Engineer: An arginine projects from a helix in this site, beside an aspartate and a patch of aromatic side chains. The target is a DUF5335 family protein from Blastocatellia, possibly one domain of it, and the binder is a nanobody.

Target: MTQKIQKADWADFFNRISQDFLDWETSVQVLGHDSGAQMLSEGLPFNGMTYDNKHGHNSMELNVGFGTDNHQTHNIDEPQEVAFEPNGRGPGGTLDIEDRSGNKTLVSFLHPMPMLVEYVKSEILTIG

Starting nanobody: QVQLQESGGGLVQAGGSLRLSCAASGRSISYYRMGWFRQAPGKEREFVAAISAAGGRTKYVDSVKGRFTISRDNSKNTVYLEMNSLKPEDTAVYYCGARDILIFRPGDFDDMDYWGQGTQVTVSS

Backbone model:
Amino acid sequence: MTQKIQKADWADFFNRISQDFLDWETSVQVLGHDSGAQMLSEGLPFNGMTYDNKHGHNSMELNVGFGTDNHQTHNIDEPQEVAFEPNGRGPGGTLDIEDRSGNKTLVSFLHPMPMLVEYVKSEILTIG
Amino acid sequence: QVQLQESGGGLVQAGGSLRLSCAASGRSISYYRMGWFRQAPGKEREFVAAISAAGGRTKYVDSVKGRFTISRDNSKNTVYLEMNSLKPEDTAVYYCGARDILIFRPGDFDDMDYWGQGTQVTVSS
């Protein structure tokens, strides 16, 4: 069942999913109202999301990837709606964020990656 | 809906070790943040340790840090608590808990949706 997340709960919600979906394999797709679908990333572990509403800001930051040397940051400016569909396009669920322009960012949580993510983290620490 | 069954409790001398297991059935624990809690006689249940669904993050109450280790094996649908350097104050019934990460609800972050029946740990001096 799709759940609309009330704006008053956004900070707590993103804090919660940043802990609960940590290291899940994640895909990020943008559906532009004028430009169609664009895959931003695929197969990277989830590192977290934040909502910044301080000092007149209204933005969200999504982080995926392997450590500080191998991560991607995706920014969503002026988010207007947040919905979460459990077992949507990924078995863990799909986060749907619509911005002021009507573009949708879809974050799909596919499955946990504990062994692969730990191996890559270990290799990064050893090399770096 | 997941069902949880703890095992591995017992009587142990101070300084000893025990390993608790929490076997889950009904659903994969991959969809759950898992935790251990304990309740001593006459006290409220307290948080002991938690582990994220993917296993990459753990949290412990300060009194057990360095002595207890939570782990999970999703392929066996089981969560563990390795308890070392046990003290008499660790005596309690230990409960396994599960929080469904697919359901967001307001409230305490450490609230659990499902609980096991508990296993008694007794540490003698």
């Amino acid at each position: 069942m799709t759940q609309k997340i009330q704006k008053a709960d956004w900070a707590d919600f993103f804090n919660r999913i940043s802990q609960d979906f940590l290291d899940w394999e994640t895909s990020v797709q943008v559906l532009g109202h004028d430009s169609g679908a664009q895959m931003l990333s695929e197969g990277l572990p989830f590192n977290g999301m934040t909502y910044d509403n301080k000092h007149g800001h209204n933005s969200m930051e999504l982080n995926v990837g392997f450590g500080t040397d191998n991560h991607q940051t995706h920014n969503i400016d002026e988010p207007q709606e947040v919905a979460f569909e459990p077992n949507g396009r990924g078995p863990g669920g799909t986060l749907d964020i619509e911005d002021r322009s009507g573009n949708k960012t879809l974050v799909s949580f596919l499955h946990p990656m504990p062994m692969l993510v730990e191996y890559v983290k270990s290799e990064i620490l050893t090399i770096g | 809906q997941v069902q949880l069954q703890e095992s591995g409790g017992g009587l142990v001398q101070a300084g000893g070790s025990l390993r608790l297991s929490c076997a889950a059935s009904g659903r994969s624990i991959s969809y759950y943040r898992m935790g251990w809690f304990r309740q001593a006689p006459g006290k409220e249940r307290e948080f002991v340790a938690a582990i994220s669904a993917a296993g990459g993050r753990t949290k412990y109450v300060d009194s057990v840090k360095g002595r207890f280790t939570i782990s999970r094996d999703n392929s066996k649908n089981t969560v563990y608590l390795e308890m070392n350097s046990l003290k008499p104050e660790d005596t309690a019934v230990y409960y396994c808990g599960a929080r469904d990460i697919l359901i967001f609800r307001p409230g305490d972050f450490d609230d659990m949706d499902y609980w096991g029946q508990g296993t008694q740990v007794t540490v003698s001096s």

Analyst: All structures and binding effects here are predicted by computation, and none is an experimental result. Numbering runs sequentially along each chain, without an antibody scheme. Every replacement is in the nanobody, and each variant is compared with the template, the best design so far.

Engineer: What happens with arginine 33 to glycine in CDR1, plus leucine 102 to phenylalanine in CDR3?

Analyst: The variant comes out far behind in the prediction. In the template, Arg33 forms a salt bridge with target Asp20, and Leu102 rests against target Phe21 and Gly92. The variant cannot be placed reliably, so its contacts are unknown.

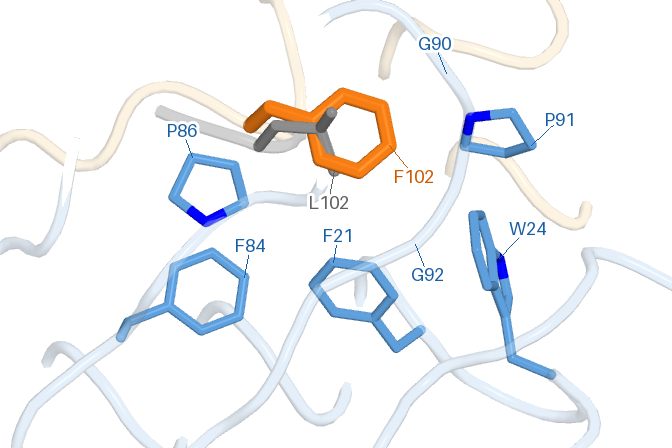
Leucine 102 to phenylalanine near target Phe21 and Gly92, with the old side chain gray, the new one orange and target residues blue. Each close-up shows one of several predicted models, with close polar atoms joined by dashes; the text follows the consensus of the predictions, so the two can differ.

Engineer: And serine 30 to alanine in CDR1, with glycine 56 to proline in CDR2?

Analyst: The modelled interface deteriorates sharply. Position 30 still grazes target Trp24 and Pro112, but position 56 now brushes target Leu22 instead of Asp23, and binder Ala54 loses target Asp23 and Pro112. Proline may distort CDR2, though its effect is not isolated.

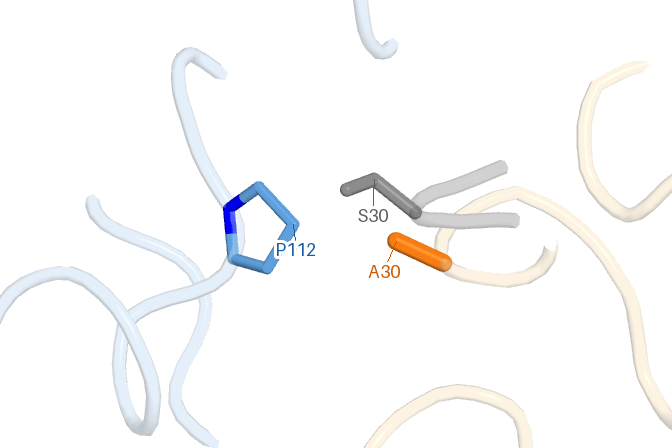
Serine 30 to alanine beside target Pro112.

Engineer: What about arginine 57 to asparagine in CDR2, with leucine 102 to arginine?

Analyst: That is predicted to be very damaging, with no dependable pose. The template's Arg57 lies against target Leu22. Asparagine may lack the reach, while arginine at 102 would bring charge to a nonpolar patch.

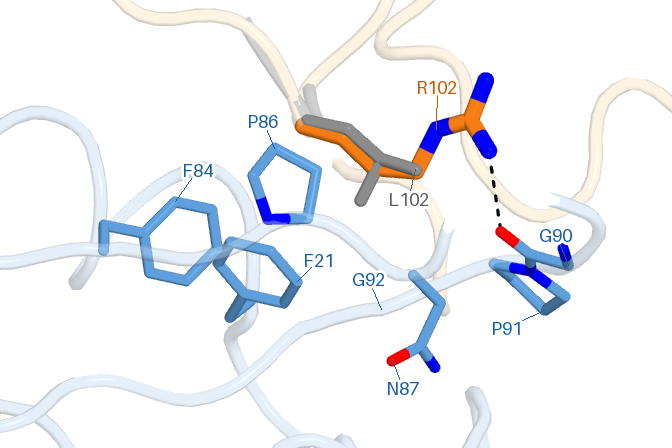
Leucine 102 to arginine near target Phe21 and Phe84.

Engineer: Arginine 33 to glutamate, with isoleucine 101 to phenylalanine in CDR3?

Analyst: It falls far behind in the prediction, its placement uncertain. Binder Ile101 fits against target Asp20, Phe21 and Trp24, where a ring may be too bulky. Glutamate could also repel that aspartate.

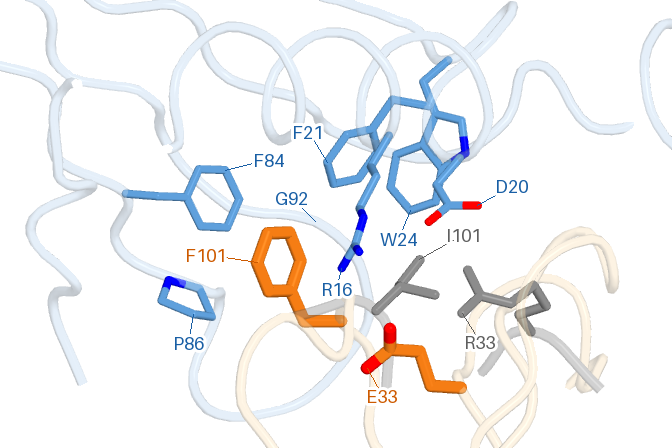
Isoleucine 101 to phenylalanine and arginine 33 to glutamate near target Asp20, Phe21 and Trp24.

Engineer: How does isoleucine 101 to methionine fare alone?

Analyst: The modelled interface deteriorates greatly, and no clear pose emerges. Both side chains are hydrophobic, so shape probably matters here: methionine is longer and more flexible.

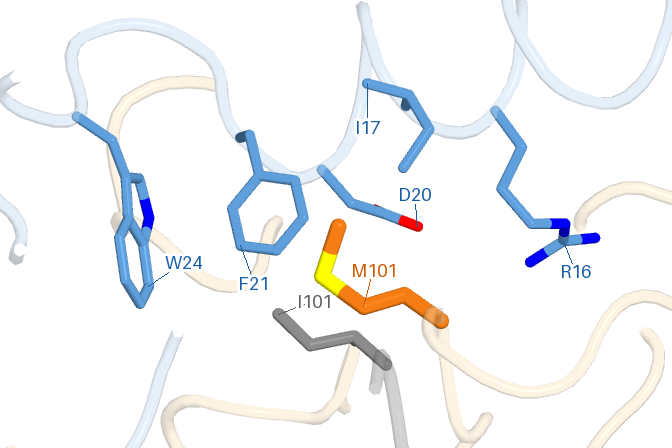
Isoleucine 101 to methionine beside target Asp20, Phe21 and Trp24.

Engineer: Tyrosine 31 to leucine in CDR1, with alanine 53 to asparagine in CDR2?

Analyst: This pair is predicted to be highly damaging, leaving the pose unresolved. Binder Tyr31 lies against target Trp24 and Pro91, rings that suit an aromatic partner. Binder Ala53 only skims target Asp20, Trp24 and Pro112, but asparagine might crowd them.

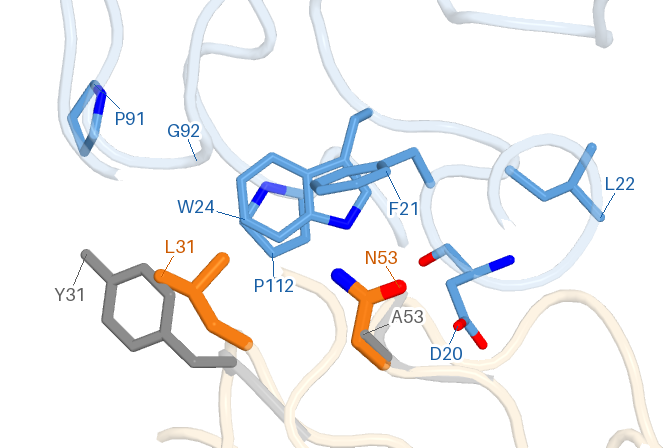
Tyrosine 31 to leucine and alanine 53 to asparagine, overlaid on the template's pose near target Trp24 and Pro112.

Engineer: Serine 52 to leucine in CDR2, with leucine 102 to phenylalanine?

Analyst: The prediction puts it far behind, without a trustworthy pose. Binder Ser52 lightly touches target Gln19. Both replacements add bulk, and either could spoil the fit.

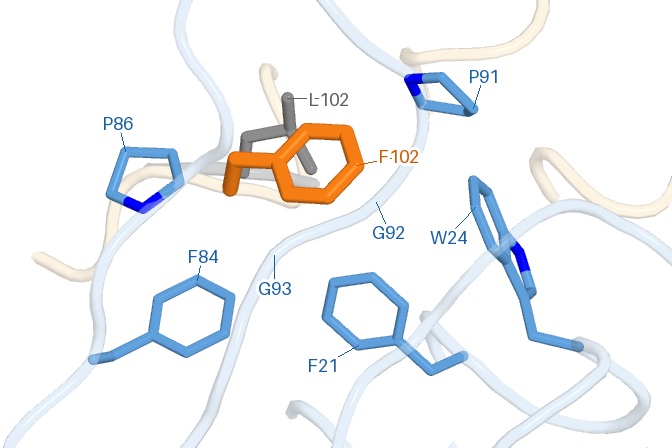
Leucine 102 to phenylalanine near target Phe21, Trp24 and Phe84.

Engineer: Within CDR3, what about isoleucine 101 to histidine and phenylalanine 104 to aspartate?

Analyst: The modelled interface deteriorates severely, and the new contacts are uncertain. Binder Phe104 nestles among target Ile5, Asp9, Phe13 and Arg16, with a backbone hydrogen bond to target Gln3. Both replacements put polar groups where hydrophobic packing probably matters.

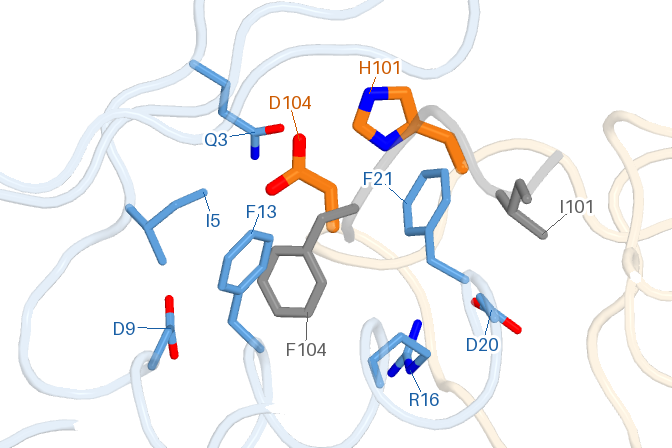
Phenylalanine 104 to aspartate and isoleucine 101 to histidine, overlaid on the template's pose near target Phe13 and Phe21.

Engineer: And arginine 33 to tryptophan by itself?

Analyst: It comes out far behind in the prediction. Tryptophan leans on target Gln19, but the salt bridge to target Asp20 disappears, as does binder Gly107's backbone hydrogen bond to target Arg16. The new packing apparently cannot repay those losses.

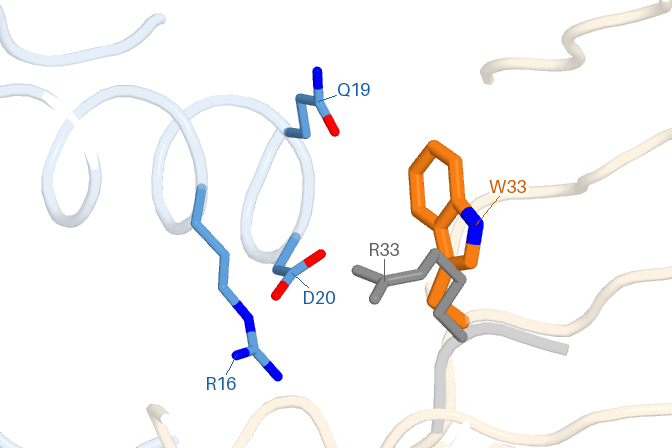
Arginine 33 to tryptophan beside target Arg16, Gln19 and Asp20.

Engineer: Tyrosine 31 to phenylalanine, with isoleucine 103 to valine in CDR3?

Analyst: These are predicted to be very damaging together, with no settled pose. The ring at 31 survives and binder Ile103 has no lasting target contact, so the contacts do not explain this.

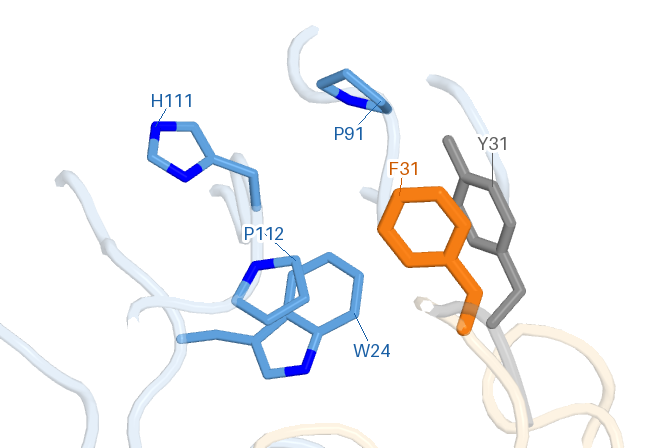
Tyrosine 31 to phenylalanine, overlaid on the template's pose near target Trp24 and Pro91.

Engineer: Arginine 33 to serine, with phenylalanine 104 to methionine?

Analyst: This variant lands far behind in the prediction and cannot be positioned with confidence. Serine cannot form the salt bridge, and methionine may cover target Ile5 and Phe13 less well than a flat ring.

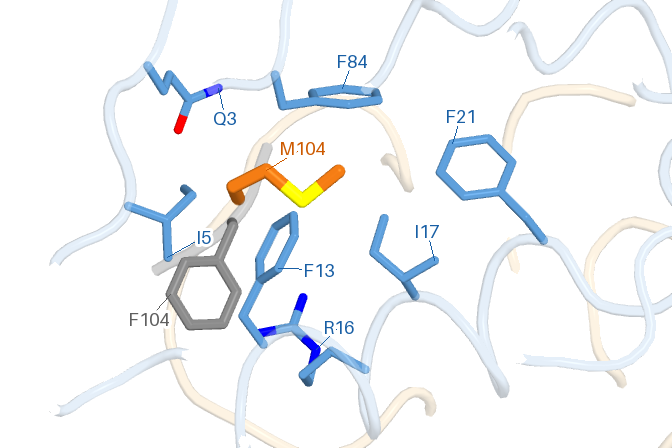
Phenylalanine 104 to methionine near target Ile5, Phe13 and Arg16.

Engineer: Serine 28 to aspartate in CDR1, with aspartate 108 to asparagine in CDR3?

Analyst: The modelled interface improves, and both replacements enter the template. Binder Asp108 grazes target Arg16, whereas neither new residue touches the target steadily. Binder Tyr31 gains packing against target Gly90 and a hydrogen bond to its backbone, so the benefit may be indirect.

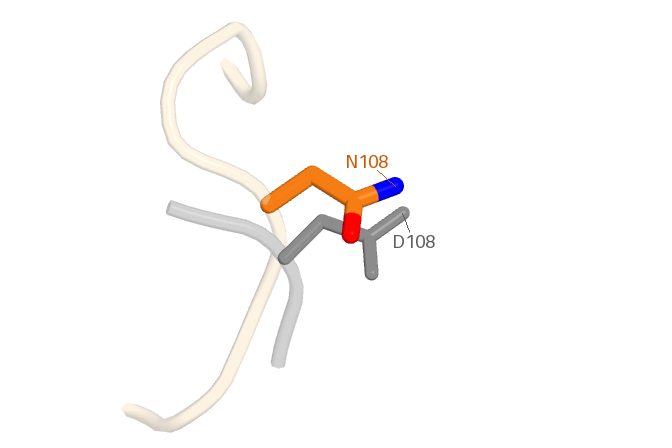
Aspartate 108 to asparagine, with no target residue close enough to draw.

Engineer: What of tyrosine 31 to glutamate with leucine 102 to alanine?

Analyst: It trails the new template badly in the prediction, with no reliable pose. Losing the ring against target Trp24 and Gly90, and most of the side chain against target Phe21, plausibly removes too much nonpolar surface.

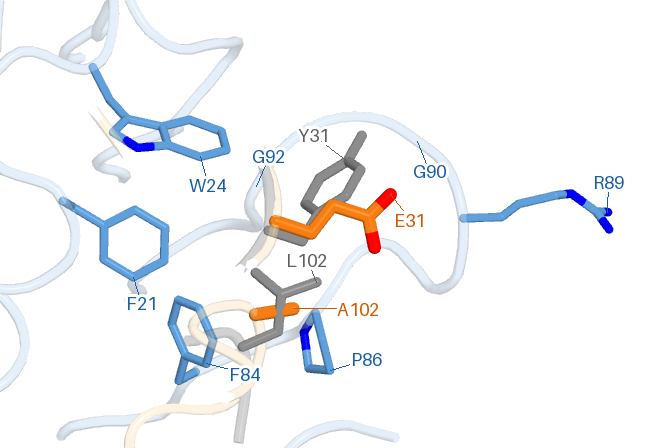
Tyrosine 31 to glutamate and leucine 102 to alanine, overlaid on the template's pose near target Phe21 and Trp24.

Engineer: Arginine 33 to alanine, with phenylalanine 104 to isoleucine?

Analyst: The pair is predicted to be severely damaging, and its placement is unclear. Alanine removes a positive charge near target Arg16 but also the bridge to target Asp20, while isoleucine may not fill the ring's space.

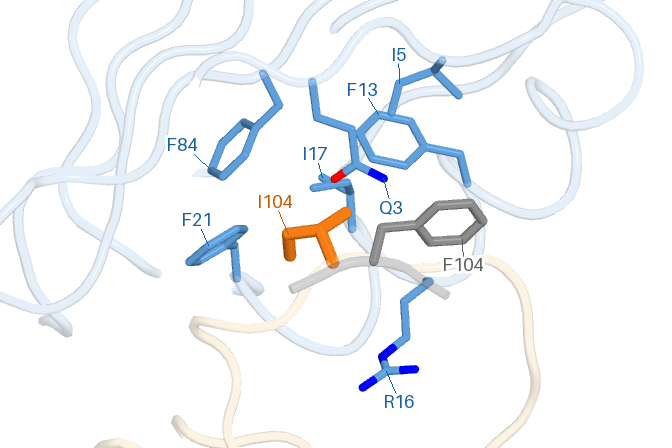
Phenylalanine 104 to isoleucine near target Ile5 and Phe13.

Engineer: Leucine 102 to aspartate, with phenylalanine 104 to tyrosine?

Analyst: The modelled interface deteriorates steeply, leaving no credible pose. Burying a carboxylate by target Phe21, or a hydroxyl by target Phe13, could cost favorable interactions with water.

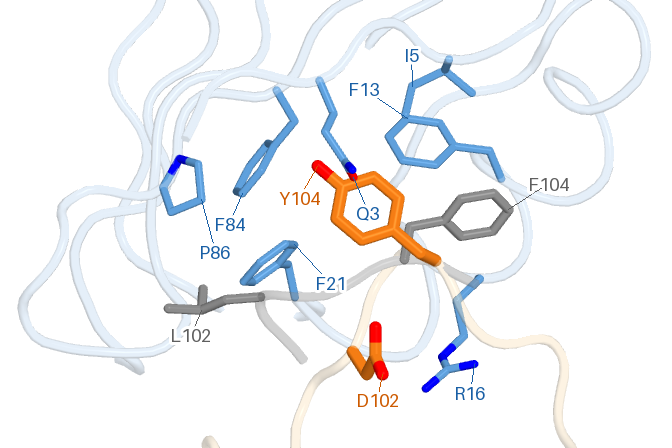
Phenylalanine 104 to tyrosine and leucine 102 to aspartate near target Phe13, Phe21 and Phe84.

Engineer: Isoleucine 101 to proline, with aspartate 111 to asparagine, both in CDR3?

Analyst: This comes out ahead in the prediction and becomes the template. Proline keeps the contacts with target Asp20, Phe21 and Trp24, and position 111, previously without steady contact, brushes target Arg16. The pose shifts: binder Tyr31 trades target Gly90 for Pro112, which binder Ser30 releases, while binder Arg33 and Arg57 gain target Gln19 and Asp23, respectively. Proline may stiffen the loop, but either replacement could be responsible.

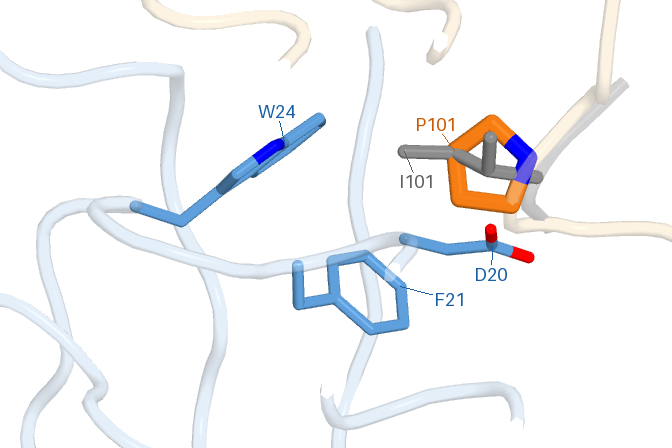
Isoleucine 101 to proline beside target Asp20, Phe21 and Trp24.

Engineer: And isoleucine 103 to arginine?

Analyst: It is predicted to be advantageous and is kept. Binder positions 103 and 109 lose backbone hydrogen bonds to target Arg16, binder Asn108 gains one, and binder Phe104 settles against target Gln3. The new arginine only skims target Arg16, suggesting that the gain comes from loop rearrangement.

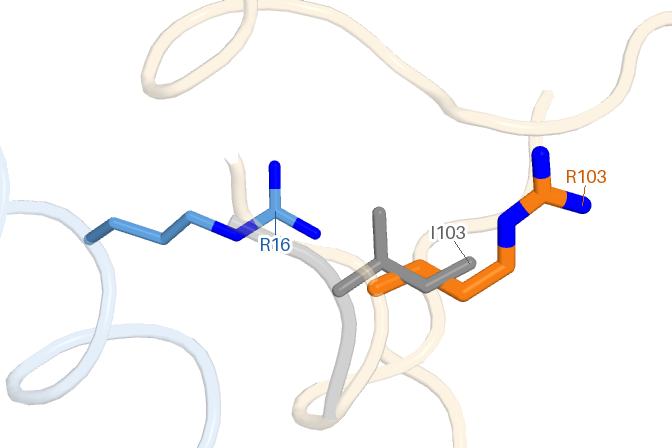
Isoleucine 103 to arginine near target Arg16.

Engineer: Which design is best overall?

Analyst: The one carrying Asp28, Pro101, Arg103, Asn108 and Asn111. It comes out far ahead of the start, with a confidently predicted interface.

Its sequence: QVQLQESGGGLVQAGGSLRLSCAASGRDISYYRMGWFRQAPGKEREFVAAISAAGGRTKYVDSVKGRFTISRDNSKNTVYLEMNSLKPEDTAVYYCGARDPLRFRPGNFDNMDYWGQGTQVTVSS

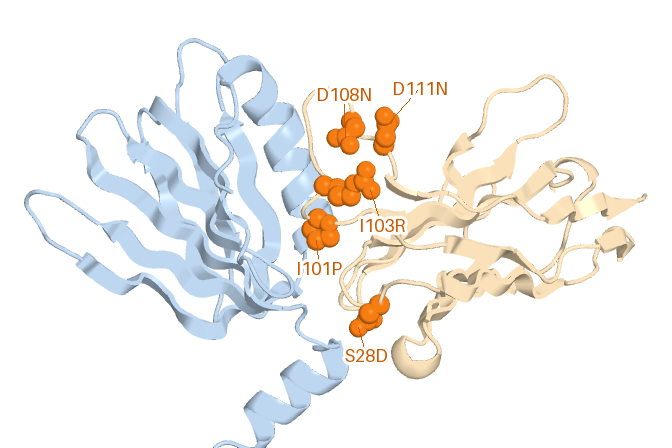
The whole final complex, with the target pale blue, the binder pale orange and side chains that differ from the start as orange spheres.

Engineer: So what does this target want from a binder?

Analyst: The predictions favor nonpolar packing on its aromatic patch. Binder Tyr31 covers target Trp24, Pro91 and Pro112, while a compact Pro101 fits target Phe21 and Trp24. Binder Leu102 meets target Phe84 and Gly92, and the binder's Phe104 and Phe109 rings both lie against target Phe13 and Arg16.

They also favor complementary charges. Target Arg16 takes a salt bridge from binder Asp113 and backbone hydrogen bonds from binder Asp100 and Asn108. Binder Arg57 pairs with target Asp23, and binder Arg99 now supplies the bridge to target Asp20, leaving binder Arg33 against target Gln19.

In the binder, the predictions argue against tryptophan at 33 and methionine at 101. Every variant that alters Tyr31, Arg33, Leu102 or Phe104 falls far behind, so keeping those residues is favored, although most of that evidence comes from paired replacements.